# An antibody Fv against a bacterial short-chain dehydrogenase

The target, a short-chain dehydrogenase from bacteria: MVLHNASICAVQPLWYEPIYNTTKAALMMFSKTLANEVVGDNIRVNTINPGLVLTPDWIKTAKQIAGEDGWQAHLQGVADEAGGMKRFATPAELANFFVFMCSDKASYSTGSTHFVDGGWLKTV

The starting antibody Fv: VH: EVQLVESGPGLVKPSETLSLTCTVSRFSISGRVWTWIRQPPGKGLEWIGGIHSSGNTFYSSWAKSRVTISVDTSKNQFSLKLSSVTAADTAVYYCARESPLDFSPILWIDLWGQGTLVTVSS VL: DIQMTQSPSSLSASVGDRVTITCQSIKSDDDLSVGWYQQKPGKAPKLLIYEASSLQSGVPSRFSGSGSGTDFTLTISSLQPEDFATYYCAGTHKGSIPVTFGQGTKVEIK

Here is the predicted structure of the unmutated complex.
Amino acid sequence: MVLHNASICAVQPLWYEPIYNTTKAALMMFSKTLANEVVGDNIRVNTINPGLVLTPDWIKTAKQIAGEDGWQAHLQGVADEAGGMKRFATPAELANFFVFMCSDKASYSTGSTHFVDGGWLKTV
Amino acid sequence: EVQLVESGPGLVKPSETLSLTCTVSRFSISGRVWTWIRQPPGKGLEWIGGIHSSGNTFYSSWAKSRVTISVDTSKNQFSLKLSSVTAADTAVYYCARESPLDFSPILWIDLWGQGTLVTVSS
Amino acid sequence: DIQMTQSPSSLSASVGDRVTITCQSIKSDDDLSVGWYQQKPGKAPKLLIYEASSLQSGVPSRFSGSGSGTDFTLTISSLQPEDFATYYCAGTHKGSIPVTFGQGTKVEIK
Repeated sequence: MVLHNASICAVQPLWYEPIYNTTKAALMMFSKTLANEVVGDNIRVNTINPGLVLTPDWIKTAKQIAGEDGWQAHLQGVADEAGGMKRFATPAELANFFVFMCSDKASYSTGSTHFVDGGWLKTV
Repeated sequence: EVQLVESGPGLVKPSETLSLTCTVSRFSISGRVWTWIRQPPGKGLEWIGGIHSSGNTFYSSWAKSRVTISVDTSKNQFSLKLSSVTAADTAVYYCARESPLDFSPILWIDLWGQGTLVTVSS
Repeated sequence: DIQMTQSPSSLSASVGDRVTITCQSIKSDDDLSVGWYQQKPGKAPKLLIYEASSLQSGVPSRFSGSGSGTDFTLTISSLQPEDFATYYCAGTHKGSIPVTFGQGTKVEIK
């Protein structure tokens, strides 16, 4: 009974790769194909491509490289080189987008790729 | 195009200090880890150590006792000194860059100099 | 320091063959990350694969990497004449800077 009326969301994060990487392009096409196959069952499938996200691993590595006094400046340099908004996203910023995509507020979105990268990627 | 060029003496006498400099062009030395790798003739690659522009150094376990790596940000250069050399230190020496790739914090050696042969001989 | 063991030390193969090279660490380590480098005679190495399976920009798709834990594999799906080279795996830990190379595998065209 629940399965008949539930909007089911599958979101594919494609971490750490540019849009034109061959592997990432194949995964995006697979996600699109899957979305087409399941849309009749009220299942939505979307892909999210995040940019720089300030995770514990980024902080740990920055402290190893630049020390306790220099790690924030080191990460700001990484963000400046990446471009766009020139900052790391918080994990919460990305998580909020995932939750929205899985909610009924995004009910018309399926088979789509969404770039949540602070404007880093310059291609479509 | 970013370039790394090793420079220094190609011949060093036993017990003396091997000294090399890497000059980095078209890229600021700040913001990466810069490393030295060596390769004895006919043998494999051996990571020696690296430096960040903050002055923080990183060494393989064997290198700590004999190796000093330094950086000069005003000249966009970093340097290697290996003390008390023997014939076993004869190798091609590469300078290299370690970078995060694809928004991951893990560093990979993504750019290498051409290498310079240093021979330790009387 | 990490210890990485490659096999085989050398191999001969024909153009078009599928080639597999393996790399093994001494102990399982959740923080271990493995990359692969190609070195042609007289040239500096170049990065092929990072984080076990990700292709570096400009690397042909016939190269692929796989593995986790202690066992990692580089595969060339259809060997080409320009793939004659020595291949090195390299291990590093997340949050750590030092790198350890395997002993290398020389690939010769038969």

The site combines a helical surface, including Asp57, Trp58, Ile65, His74 and Glu81, with loops carrying Tyr16, Pro18, Ile19, Gly51, Leu52 and Trp120. Antibody residues take the prefix H: (heavy) or L: (light) and are numbered sequentially along each chain; unprefixed residues belong to the target. All structures and binding effects here come from computer prediction, not from experiments.

Each variant is built on, and compared with, the best design so far, called the parent sequence.

## The heavy chain around Ile65

With H:Phe58Lys, predicted affinity rises. The CDR-H2 phenylalanine packs against Ile65, whereas lysine finds no stable partner. Nearby, H:His52 gains contact with His74 and H:Ser54 hydrogen-bonds to the Ala66 backbone, while H:Asp102 moves away from the like-charged Glu17. The benefit may come from this resettling rather than from lysine itself. The variant becomes the parent sequence.

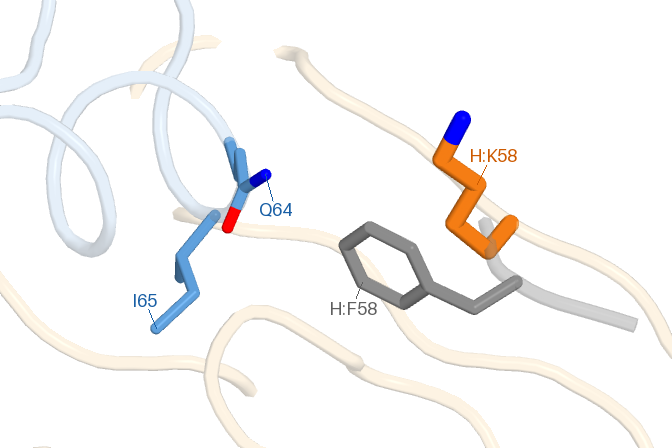
H:Phe58Lys near Gln64 and Ile65, with the old side chain in gray, the new one in orange and target residues in blue. Only one of the repeated predictions is pictured each time, with dashes for its possible hydrogen bonds; some don't hold up in repeat predictions, and the text doesn't count them.

H:Gly31Thr/H:Asn56Arg/H:Arg97Leu is predicted to bind far worse. In the parent sequence, H:Asn56 hydrogen-bonds to the backbone of Gln64 and Ile65 and packs on Ile65 and Ala66; the other two residues only graze the target. The variant cannot be placed reliably, so its contacts are unknown. Losing the compact asparagine is a plausible cause, but the changes cannot be separated.

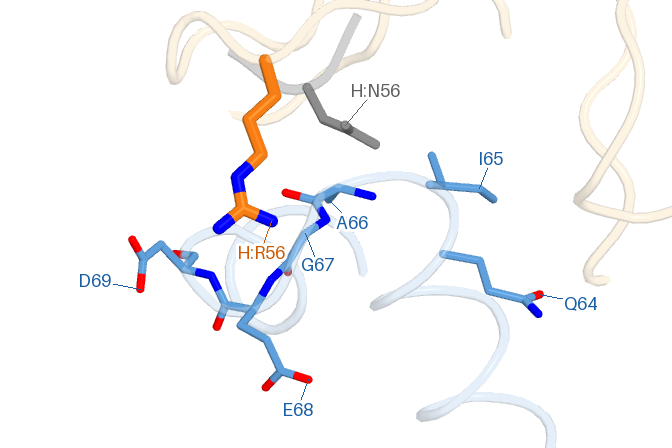
H:Asn56Arg beside Gln64, Ile65 and Ala66, with the variant laid onto the earlier design's pose.

## CDR-H3 and neighboring CDR-L2

H:Phe103Leu is predicted to bind more tightly. At the tip of CDR-H3, phenylalanine rests against Gly51, Leu52 and Trp120. Leucine keeps these partners and adds Tyr16, while H:Asp102 gains packing on Trp120 and H:Ser104 on Tyr16. A smaller, branched hydrophobe may let the whole tip sit better. The change is carried forward.

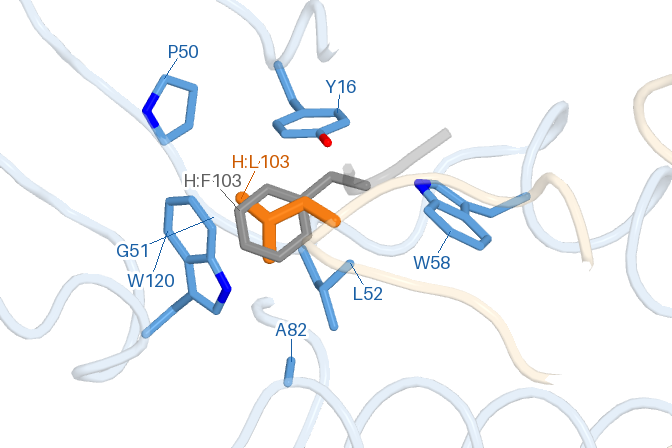
H:Phe103Leu among Tyr16, Gly51, Leu52 and Trp120.

Predicted affinity is higher for H:Arg97Lys/L:Ser53Gly/L:Gln56Lys. At the base of CDR-H3, arginine has no lasting contact, but lysine forms a salt bridge with Glu81. H:Phe27 also comes to pack on Glu81, and H:Asp110 no longer sits close to its negative charge. In CDR-L2, L:Gly53 merely brushes Ile19, as serine does, and position 56 stays unengaged. The improved charge pairing is a likely explanation, though no variant isolates it. All three changes enter the parent sequence.

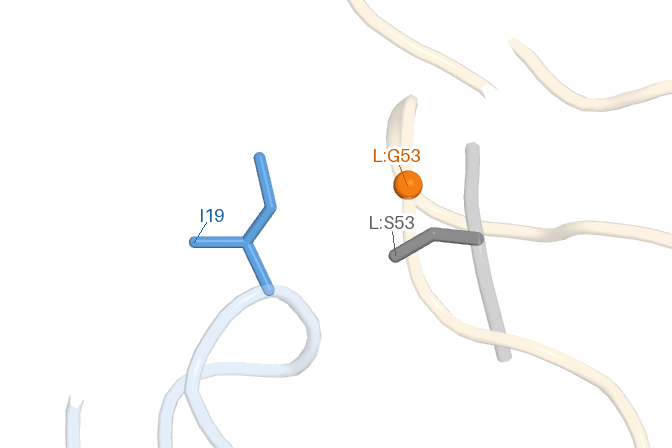
L:Ser53Gly next to Ile19.

L:Ser54Leu leaves predicted affinity about the same. This CDR-L2 serine hydrogen-bonds to the backbone of Pro18 and Ile19, while leucine only skims Tyr16, Pro18 and Asn21. Those bonds seem to add little net benefit, perhaps because water can replace them. Serine stays.

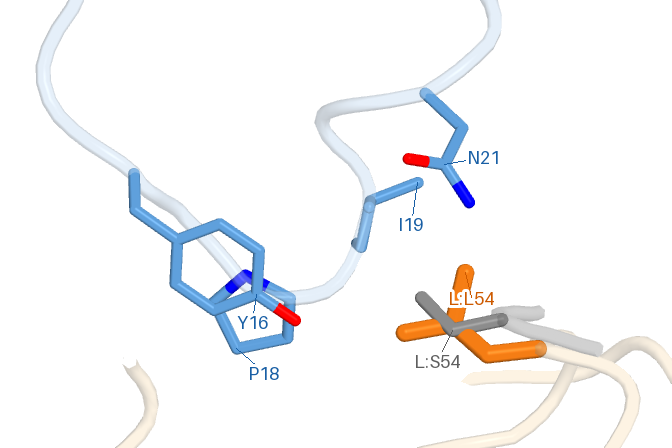
L:Ser54Leu beside Tyr16, Pro18, Ile19 and Asn21.

## The helical face: Glu81, Asp57 and Ile65

H:Arg32Tyr performs much like the parent sequence in silico. The CDR-H1 arginine forms a salt bridge with Glu81; tyrosine instead packs on Gly77 and Glu81 and hydrogen-bonds to the Gly77 backbone. These contacts may offset the lost charge pair, but the change is not adopted.

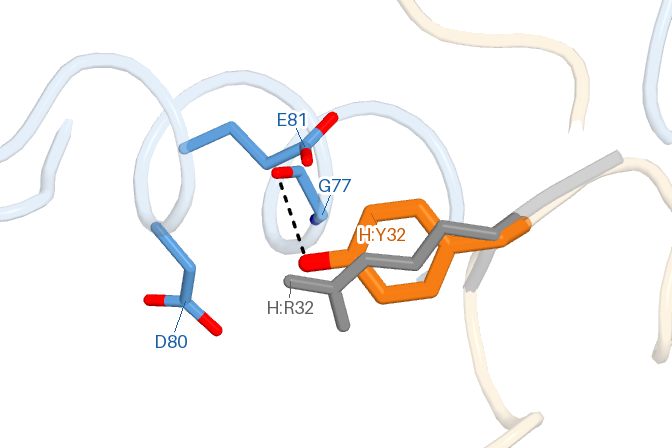
H:Arg32Tyr near Gly77, Asp80 and Glu81.

Predicted affinity falls with L:Lys94Asp. The CDR-L3 lysine makes a salt bridge with Asp57 and leans on Thr61, whereas the short aspartate hardly reaches Thr61 and Gln64. Replacing a complementary charge with a negative one near Asp57 probably accounts for the drop. H:Asp102 also loses its hydrogen bond to Tyr16 and its packing on Trp120.

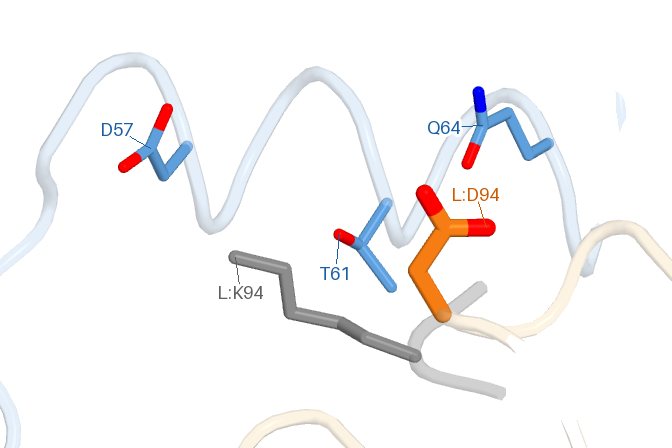
L:Lys94Asp near Asp57, Thr61 and Gln64.

For L:Ile97Glu, predicted binding is essentially unchanged. Isoleucine in CDR-L3 packs on Ile65, and glutamate makes no consistent contact. Meanwhile H:Lys58 picks up a hydrogen bond to the Gln64 backbone, which may compensate. This hydrophobic contact looks dispensable, although the parent sequence retains it.

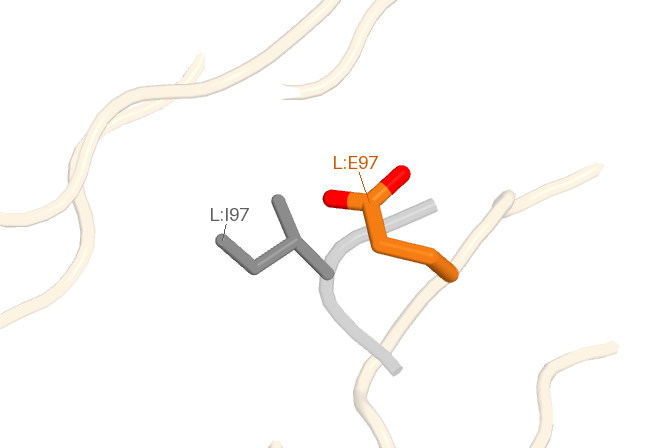
L:Ile97Glu, with the old binder laid onto the new pose and no target residue close enough to draw.

## The target loops from Tyr16 to Trp120

H:Leu103Phe/L:Asp29Ser/L:Gly53Ser underperforms in silico. Phenylalanine keeps leucine's contacts with Gly51, Leu52 and Trp120 but misses Tyr16, and H:Asp102 loses its Tyr16 hydrogen bond and Trp120 packing. Light-chain position 29 is unengaged either way, and position 53 gives up only a faint touch on Ile19. That points toward the CDR-H3 change, though this variant alone cannot establish it.

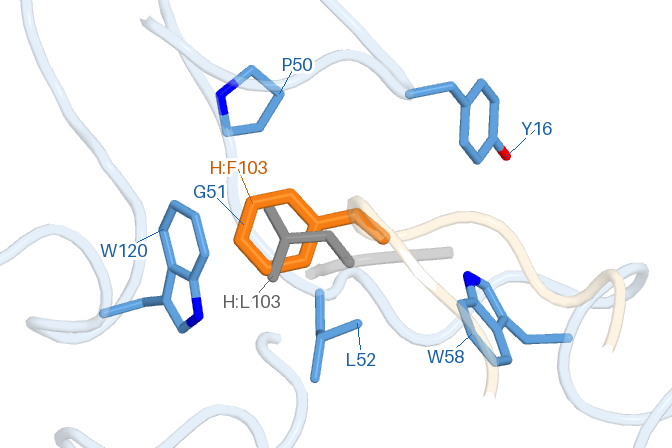
H:Leu103Phe among Tyr16, Gly51, Leu52, Trp58 and Trp120.

On its own, H:Leu103Phe is predicted to bind more weakly. Here the ring keeps all of leucine's partners and even adds Ala82, yet H:Asp102 lets go of both Tyr16 and Trp120. The ring's cost therefore seems to fall on its neighbor: a side chain can touch more of the target while its loop fits less well.

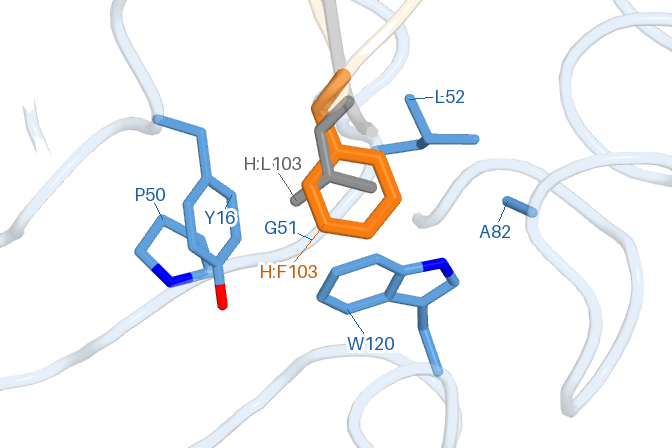
H:Leu103Phe with Tyr16, Gly51, Leu52, Ala82 and Trp120.

L:Glu51Met makes no clear difference to predicted affinity. The CDR-L2 glutamate packs on Pro18, and methionine extends that contact to Ile19. A nonpolar side chain suits these residues chemically, but the extra packing brings no evident gain, so glutamate remains.

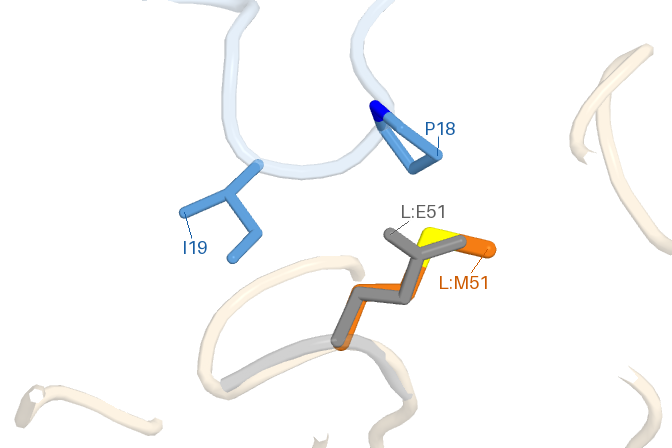
L:Glu51Met against Pro18 and Ile19.

Predicted affinity also holds steady with L:Gly53Val. Valine packs on Ile19, which glycine scarcely reaches. This patch may lie too far toward the rim for added hydrophobic contact to matter, and the parent sequence keeps glycine.

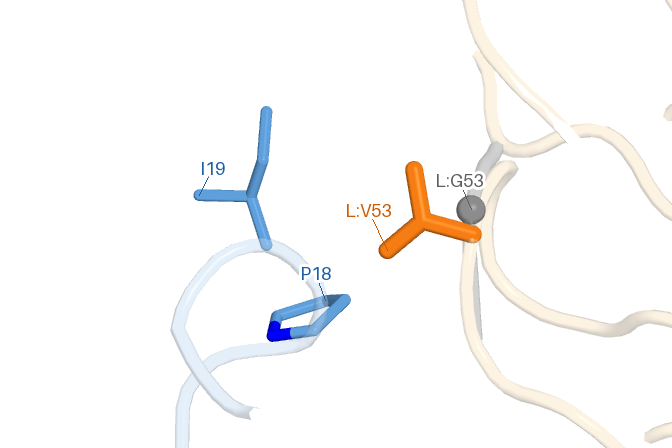
L:Gly53Val near Pro18 and Ile19.

H:Leu103His is predicted to bind worse. Histidine hydrogen-bonds to the Pro50 backbone, and its own backbone bonds to Trp58, but it packs only on Gly51, giving up leucine's contacts with Tyr16, Leu52 and Trp120. H:Asp102 again loses Tyr16 and Trp120. Polar bonds apparently cannot replace the hydrophobic fit, and both rings tried here seem to unsettle the adjacent aspartate.

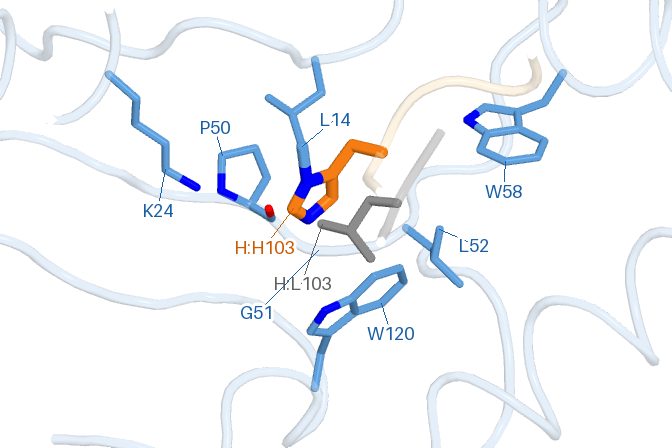
H:Leu103His among Pro50, Gly51, Leu52, Trp58 and Trp120.

## Along CDR-H3 and the adjacent heavy-chain loops

With H:Ser99Asp, predicted affinity is lower. The CDR-H3 serine makes only glancing contact with Glu81, and aspartate puts a negative charge close to that carboxylate. Repulsion is the likely cause. H:Phe27 also loses its packing on Glu81, and H:Asp102 its hydrogen bond to Tyr16.

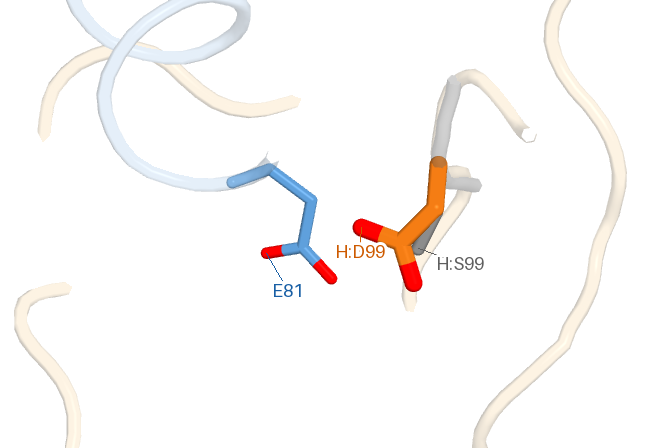
H:Ser99Asp beside Glu81.

Predicted affinity falls sharply for H:Gly31Trp/H:Ser54Leu/H:Asp102Val, and the antibody shifts on the target. Tryptophan packs on Ala73, which glycine only grazes. Leucine loses serine's hydrogen bond to the Ala66 backbone, and valine meets Cys9 in place of aspartate's Tyr16 and Trp120. H:Leu103 loses Trp120 as well. Added bulk or lost hydrogen bonds could each displace the antibody, so no single change can be blamed.

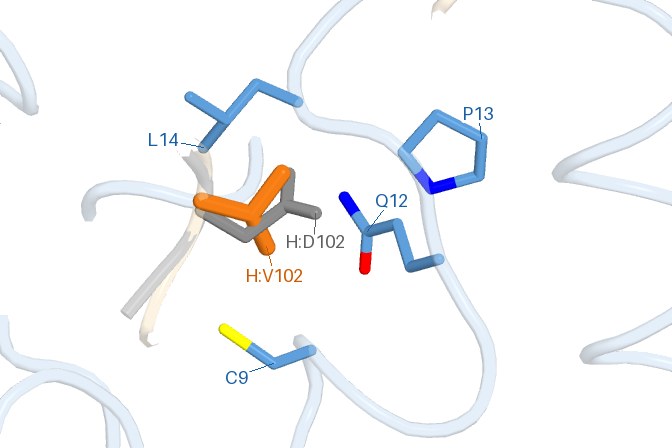
H:Asp102Val near Cys9, Gln12, Pro13 and Leu14, with the old binder laid onto the new pose.

## What this target wants from a binder

The best design overall carries H:Phe58Lys/H:Arg97Lys/H:Phe103Leu/L:Ser53Gly/L:Gln56Lys. It is predicted to bind far better than the starting Fv, with a confidently modelled interface.

Its sequence: VH: EVQLVESGPGLVKPSETLSLTCTVSRFSISGRVWTWIRQPPGKGLEWIGGIHSSGNTKYSSWAKSRVTISVDTSKNQFSLKLSSVTAADTAVYYCAKESPLDLSPILWIDLWGQGTLVTVSS VL: DIQMTQSPSSLSASVGDRVTITCQSIKSDDDLSVGWYQQKPGKAPKLLIYEAGSLKSGVPSRFSGSGSGTDFTLTISSLQPEDFATYYCAGTHKGSIPVTFGQGTKVEIK

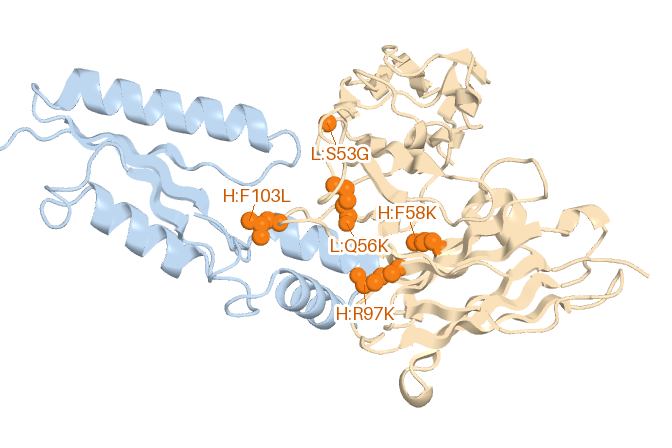
The whole final complex, with the target in pale blue, the binder in pale orange and side chains that differ from the start as orange spheres.

The predictions favor a branched hydrophobic residue at the CDR-H3 tip: H:Leu103 against Tyr16, Gly51, Leu52 and Trp120, with H:Asp102 alongside, hydrogen-bonded to Tyr16. Further along the loop, H:Pro100, H:Pro105 and H:Leu107 supply nonpolar packing on Val78, Trp58 and Ile65, though these positions remain untested.

They also favor positive charge facing the acidic helices, with H:Lys97 at Glu81 and L:Lys94 at Asp57. H:Arg32 pairs with Glu81 too, but tyrosine serves about equally well. In CDR-H2, lysine is preferred to phenylalanine at H:58, and the small polar H:Ser54 and H:Asn56 bond to the target backbone from Gln64 to Ala66. Keeping those two, along with H:Gly31, is prudent, although the evidence comes only from combined changes.

The changes to avoid, by these predictions, are phenylalanine or histidine at H:103 and aspartate at H:99 or L:94. L:97 tolerates losing its hydrophobic contact, and extra nonpolar bulk in CDR-L2 near Pro18 and Ile19 offers no clear predicted benefit.